Engineer: What surface does the binder cover on this Campylobacter tetratricopeptide repeat protein?

The target is: MRGKWRNNGVNHALTKANEFMKNFVFCLILCVSAFANTQISGLEKECEAGNLDKCFELATNLENSCDKTKNFEVGAKAIKYYEKICNSDETFFYGACLRLAGIYIRGNCTQKNSAKALKYLKLCCDKEHADNACSVYQRGLASVEHFRSKCKNGEQRACEWLKSNGY

The starting binder is: MLFDDDDDDEEELEEFLESIDDDEDEEYLYEYGGWEFLLFYYDRLVRNGKLPSPNGSLSELEDLFREFMKEVKKKKKKK

Here is the predicted structure of the unmutated complex.
Amino acid sequence: MRGKWRNNGVNHALTKANEFMKNFVFCLILCVSAFANTQISGLEKECEAGNLDKCFELATNLENSCDKTKNFEVGAKAIKYYEKICNSDETFFYGACLRLAGIYIRGNCTQKNSAKALKYLKLCCDKEHADNACSVYQRGLASVEHFRSKCKNGEQRACEWLKSNGY
Amino acid sequence: MLFDDDDDDEEELEEFLESIDDDEDEEYLYEYGGWEFLLFYYDRLVRNGKLPSPNGSLSELEDLFREFMKEVKKKKKKK
């Protein structure tokens, strides 16, 4: 089930298919959407009851939706449930903190926020022991320090960058 | 379902291209500002199940990032 395959050559089969195939695929999408809404309601109940695995499943469903729709209200919910996991006292496999960093760097689910992305990347490094997250975090620290040095040296563009990105 | 990445990739890549001011910032972006692109790429690999190991080395991730930045560079020059 790896993403290595890139599941379908959509432009080859479906664009050559007749209107019936297009309508059939559309109906399947609608049915899946209705079923997904029922699952999300159940996931919300389990997540709010303290099941962090269900919080993660819920948040990933919401993230997938807001990434496609750019709906910031859906994004706020995804962030809320990821934060519940990422800020918990329990050690958890990296997913929620990295997902939050990704959400804030992509800007599809909420307005892009460099400082929050860096913050959650640090939490991913600290809590998940993910060497890649730690490496990216150190690059981000070096970048912020570079901007701070330029700002100290009178480069106003660097000062403005720091302020507008929440540093 | 796996990500259908042609449309979303182009939009996300265009947004990053628009965030790059000029050729002077290219080396800066690679060394310091590039951490945002590195995070973007790392997150994308993990979301798509393409990262081969959760404990991948810094060198391995940086090589993937350099290949990505070559593509960004090409698209920026065409713009």

Analyst: A largely helical face, with hydrophobic target residues L98, I105, L121 and V136 bordered by positive R106, K112 and R139. The binder's third helix supplies most contacts. Every structure and binding effect here is computed, not measured.

Engineer: Tell me whether L39W+V46F affects binding. Binder L39 rests on target A101 and I105, and V46 on L98.

Analyst: It seems to: predicted binding weakens sharply. No reliable pose emerges. Both third-helix side chains grow, so crowding is plausible, though either could be responsible.

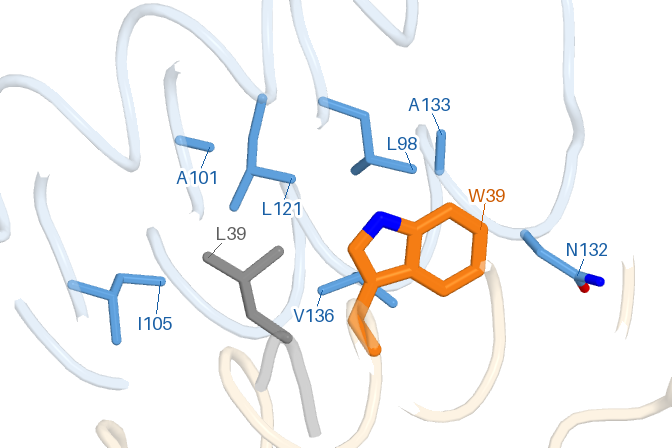
L39W near target A101, I105 and L121, with the old side chain gray, the new one orange and target residues blue. These views use one predicted model apiece and draw its polar contacts as dashes; the description keeps to bonds found in a majority of the models.

Engineer: Rank the loop mutant S57H+L58F against the reference, still our starting binder. S57 grazes target N132, and L58 lies against S135.

Analyst: The mutant is predicted to bind more strongly and becomes the reference. H57 has no lasting contact and F58 only brushes N132, while binder W35 gains target V136. That added hydrophobic contact may help, but neither mutation is isolated.

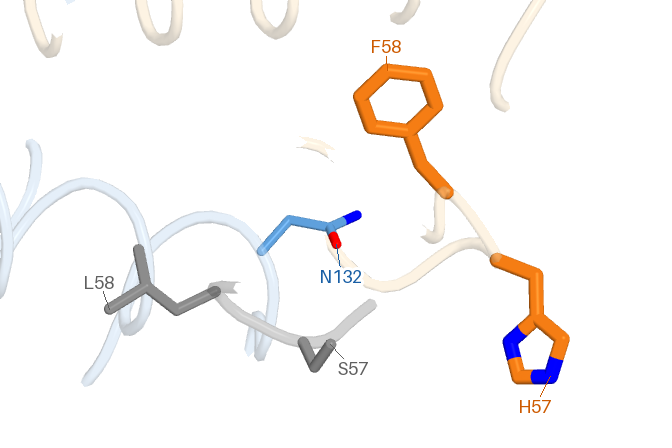
S57H+L58F beside target N132, with the old binder overlaid on the new pose.

Engineer: Any binding benefit from L29N+P54N? L29 has no stable target contact, while loop residue P54 sits against target G95 and L98.

Analyst: No predicted benefit or harm, so the reference stays. N29 skims target F147, and N54 hydrogen-bonds to the backbone of target F92. The polar contact may offset the lost proline packing.

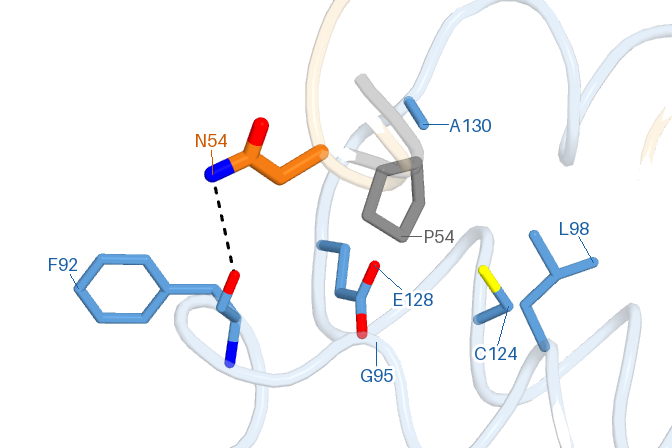
P54N near target F92, G95 and L98.

Engineer: Does F40A+L51I+N55E+M69L affect binding? F40 leans on target R106, N55 lightly touches F92 and E128 through A130, and L51 and M69 lack steady contacts.

Analyst: It seems to: predicted binding improves, and this becomes the reference. A40 just reaches target I105, while the other positions keep their roles. Binder L39 gains target L121 as W35 loses L121 and V136, and binder R47 forms a salt bridge with target E63. Removing the ring may let the third helix settle differently, but the credit is shared.

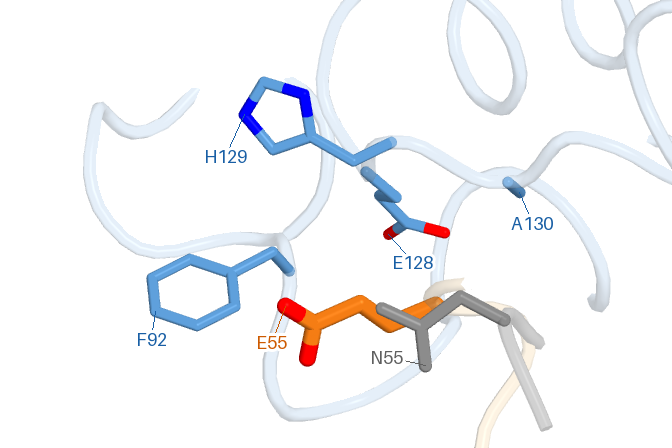
N55E beside target F92, E128, H129 and A130.

Engineer: Which binds more strongly, V46L+F58Q or the reference? V46 contacts target L98, and F58's backbone now hydrogen-bonds to N132.

Analyst: The reference, by a wide predicted margin. The mutant has no dependable pose. Glutamine could keep a backbone bond, so I suspect extra bulk at 46 or lost aromatic support for the loop.

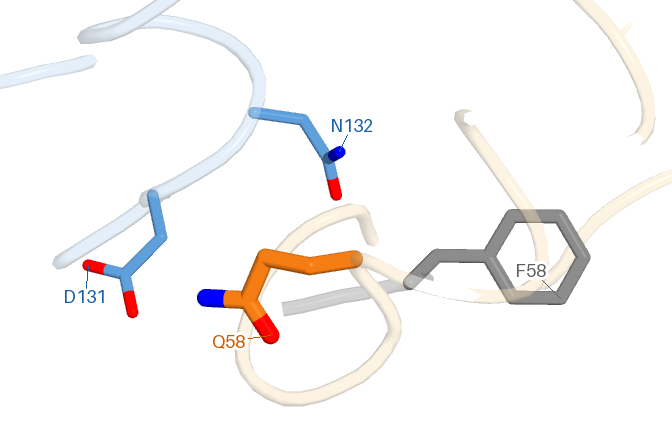
F58Q near target D131 and N132, with the mutant overlaid on the earlier pose.

Engineer: Any benefit from D25V+L29S+Y32F+D43E? D25 and L29 make no steady contact. Y32 packs and hydrogen-bonds with target H146, while D43 touches L98, pairs with R106 and sits near negative E63.

Analyst: None; it's a severe predicted liability, with no trustworthy pose. Glutamate keeps the charge at 43, but its longer reach might spoil the salt bridge. The other mutations cloud that explanation.

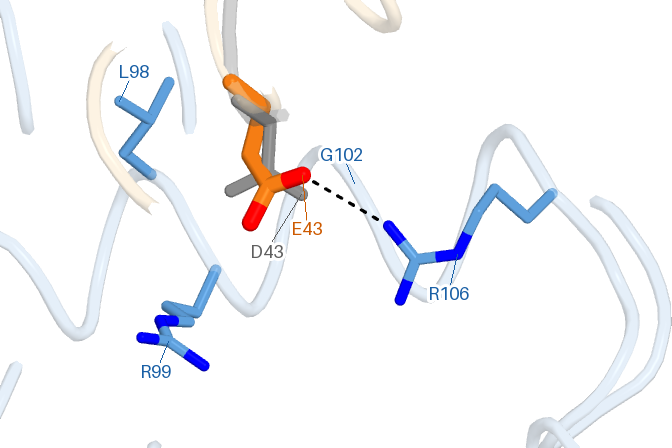
D43E among target L98, R99, G102 and R106.

Engineer: Tell me whether D25Y+E36L+R47A+E62A matters. D25 lacks a steady partner. E36 contacts target I105, K112 and S114; R47 salt-bridges E63 and D67 and hydrogen-bonds to N64; E62 pairs with R139.

Analyst: It seems to: computed binding falls steeply. The complex can't be placed with confidence. The new side chains cannot form those salt bridges, a likely cause, though their individual worth is unresolved.

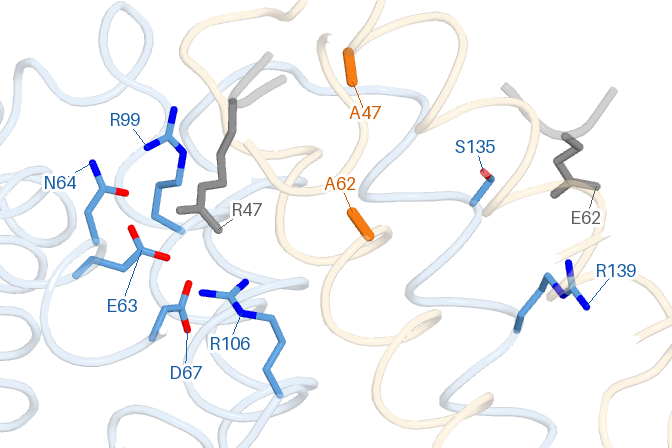
R47A+E62A near target E63, D67 and R139, with the mutant overlaid on the earlier pose.

Engineer: Rank D23E+V46L against the reference. Loop residue D23 has no regular contact, and V46 meets target L98.

Analyst: The reference is predicted to bind far more strongly. L46 still meets L98 and E23 stays unengaged, but binder D43 loses L98 for G102, and H57 loses the target D131 contact it has in the reference. Every enlargement at 46 so far fares badly, suggesting tight space, although each has companion mutations.

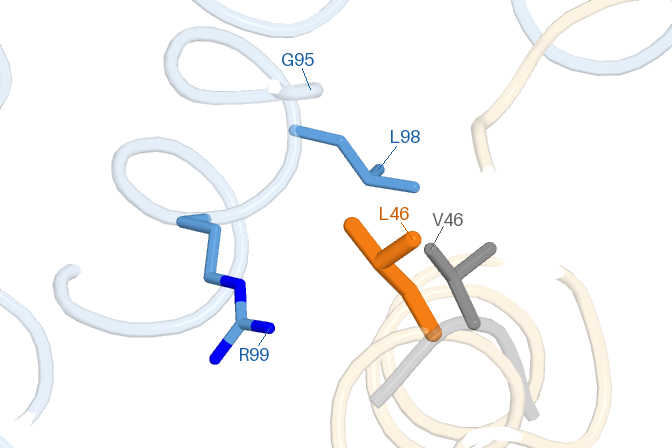
V46L beside target G95, L98 and R99.

Engineer: Any benefit from Y28G+Y32F? Both second-helix tyrosines lie against target H146, and Y32 also hydrogen-bonds to it.

Analyst: Yes, a predicted benefit, making this the reference. G28 gives up its contact, and F32 keeps the packing without the hydrogen bond. A single ring may suit H146, though the contacts don't really explain the gain. Y32F alone now looks an unlikely cause of the earlier loss.

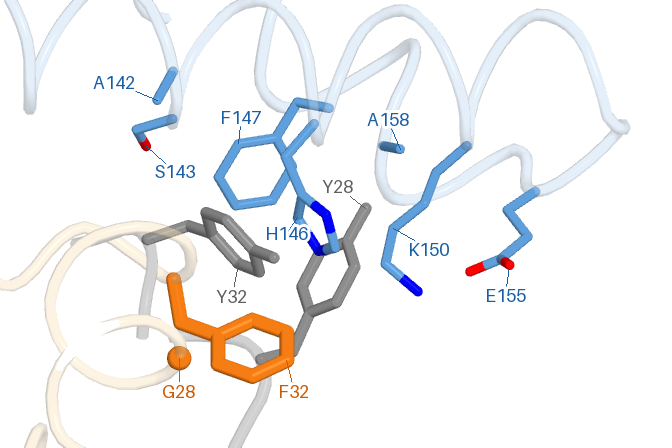
Y28G+Y32F near target S143, H146 and F147.

Engineer: Does E36V+G56M affect binding? E36 touches target I105, salt-bridges K112 and hydrogen-bonds to S114. G56 makes backbone hydrogen bonds with H129 and D131.

Analyst: It seems to: predicted binding weakens greatly. The pose shifts, V36 retains only I105, and M56's backbone bonds to N132 instead. Valine cannot replace the carboxylate's polar contacts, and the loop may need glycine's small size or flexibility.

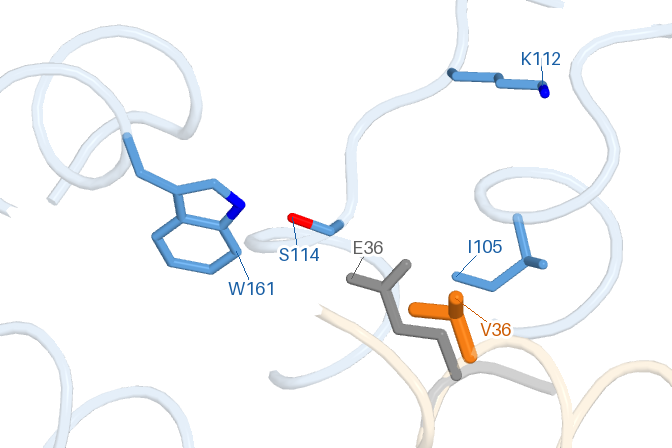
E36V near target I105, K112 and S114.

Engineer: How does E36Q+Y42F rank against the reference? E36 has those same partners, and Y42 nestles against target L98, N132 and A133.

Analyst: Far behind it in predicted binding, with no convincing pose. Both shapes change little, so the missing charge opposite K112, the missing tyrosine hydroxyl, or both probably matter.

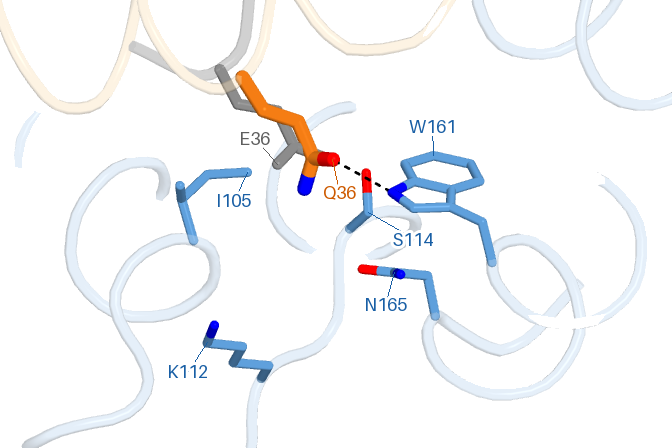
E36Q near target I105, K112 and S114.

Engineer: Any benefit from D6N+L38F+E55K+F58S? D6 grazes target N108, L38 presses on V136, E55 skims F92 and E128 through A130, and F58's backbone bonds to N132.

Analyst: None; it's a major predicted liability. The binder finds no reliable placement. A ring at 38 might crowd V136, or the loop might suffer from losing its ring and reversing a charge.

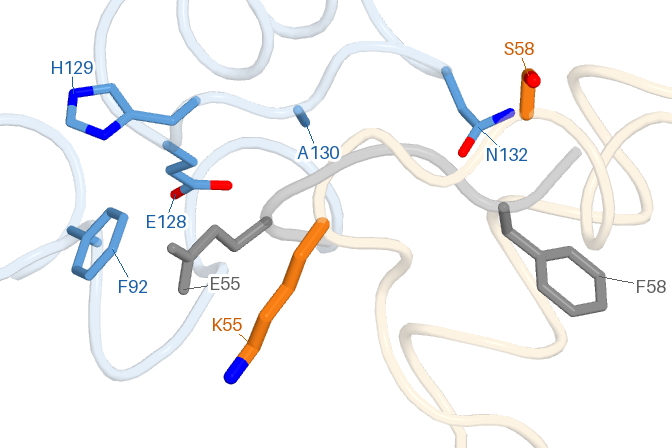
E55K+F58S near target F92, E128, H129 and N132, with the mutant overlaid on the earlier pose.

Engineer: Tell me whether D8E+L29N affects binding. Neither D8, in the first helix, nor L29, in the second, holds a target contact.

Analyst: It seems to: predicted binding drops sharply. Neither replacement engages the target, but binder E31 loses target S143 and H146, while P54 gains C124. The second helix may be disturbed, yet L29N appeared in an earlier neutral mutant, so the cause is unclear.

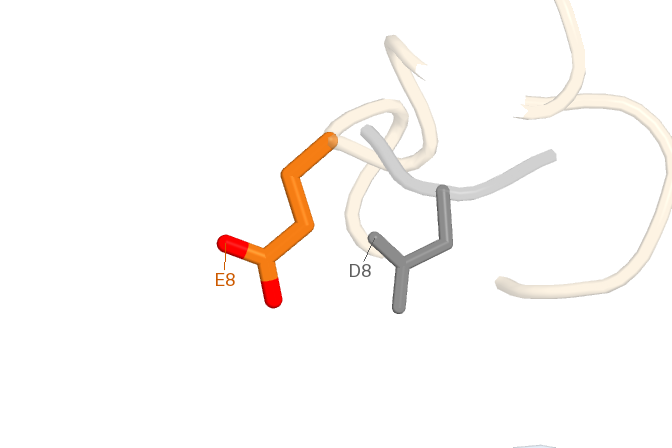
D8E, with the old binder overlaid on the new pose and no target residue close enough to draw.

Engineer: Rank D43S+H57S against the reference. D43 contacts target L98 and G102 and pairs with R106; H57 rests against D131.

Analyst: The reference binds more strongly in the prediction. Both serines only brush the target, and binder G56 loses its backbone bonds. Binder D9 picks up R106, apparently without making up for the looser helix and loop contacts.

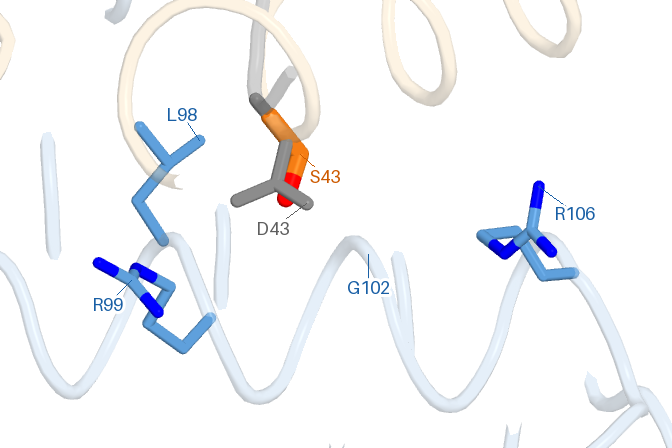
D43S among target L98, R99, G102 and R106.

Engineer: Any benefit from L38Y+F58L? L38 sits on target V136, and F58 has its backbone bond to N132.

Analyst: None; the predicted loss is large, and the pose is too uncertain to read. Leucine at 58 permits a pose in the starting binder, so I lean toward crowding by the ring at 38, though this also undoes part of an earlier gain.

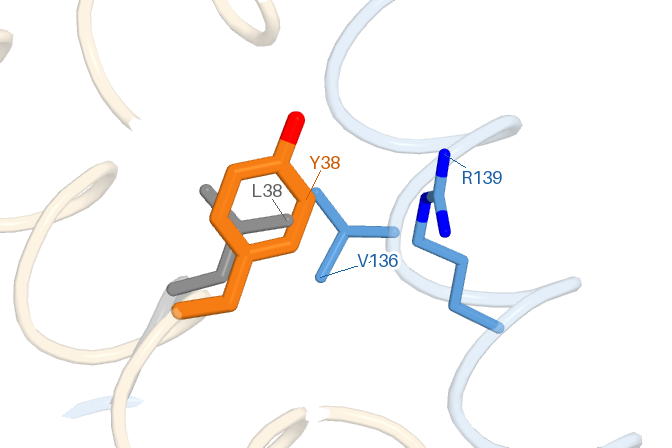
L38Y beside target V136 and R139.

Engineer: Which design comes out best overall?

Analyst: The one carrying S57H+L58F, F40A+L51I+N55E+M69L and Y28G+Y32F. It has a confidently modelled interface and is predicted to bind far better than the starting binder.

Its sequence is: MLFDDDDDDEEELEEFLESIDDDEDEEGLYEFGGWEFLLAYYDRLVRNGKIPSPEGHFSELEDLFREFLKEVKKKKKKK

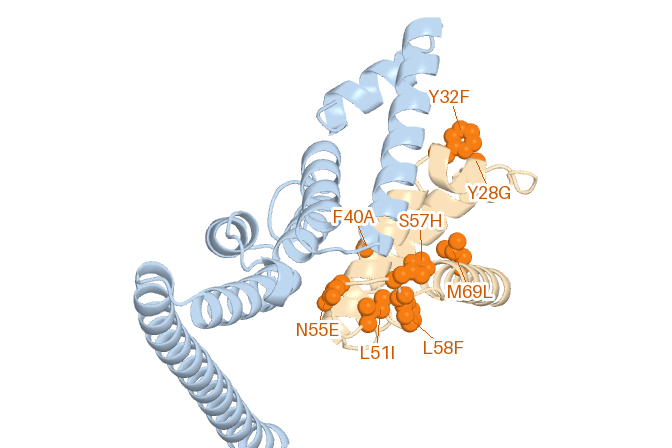
The final complex, with the target pale blue, the binder pale orange and changed side chains as orange spheres.

Engineer: So what does this target want from a binder?

Analyst: The predictions favor a closely fitted third helix. Binder W35 covers target L118, R139 and G140, and Y42 lies against L98, N132 and A133. Modest aliphatic side chains suit binder positions 38, 39 and 46, facing target V136, I105 and L98 respectively.

Around that core, they favor complementary charges: binder E36 with target K112, D43 with R106, E62 with R139, and R47 with E63 and D67. The binder's loop does best with G56, H57 and F58 along target H129 through N132, and its F32 offers a ring to target H146.

Because the mutations come in groups, each preference is an inference. Still, the predictions favor avoiding extra bulk at binder 38, 39, 46 and 56, keeping those paired charges, and treating even conservative changes outside the interface with caution.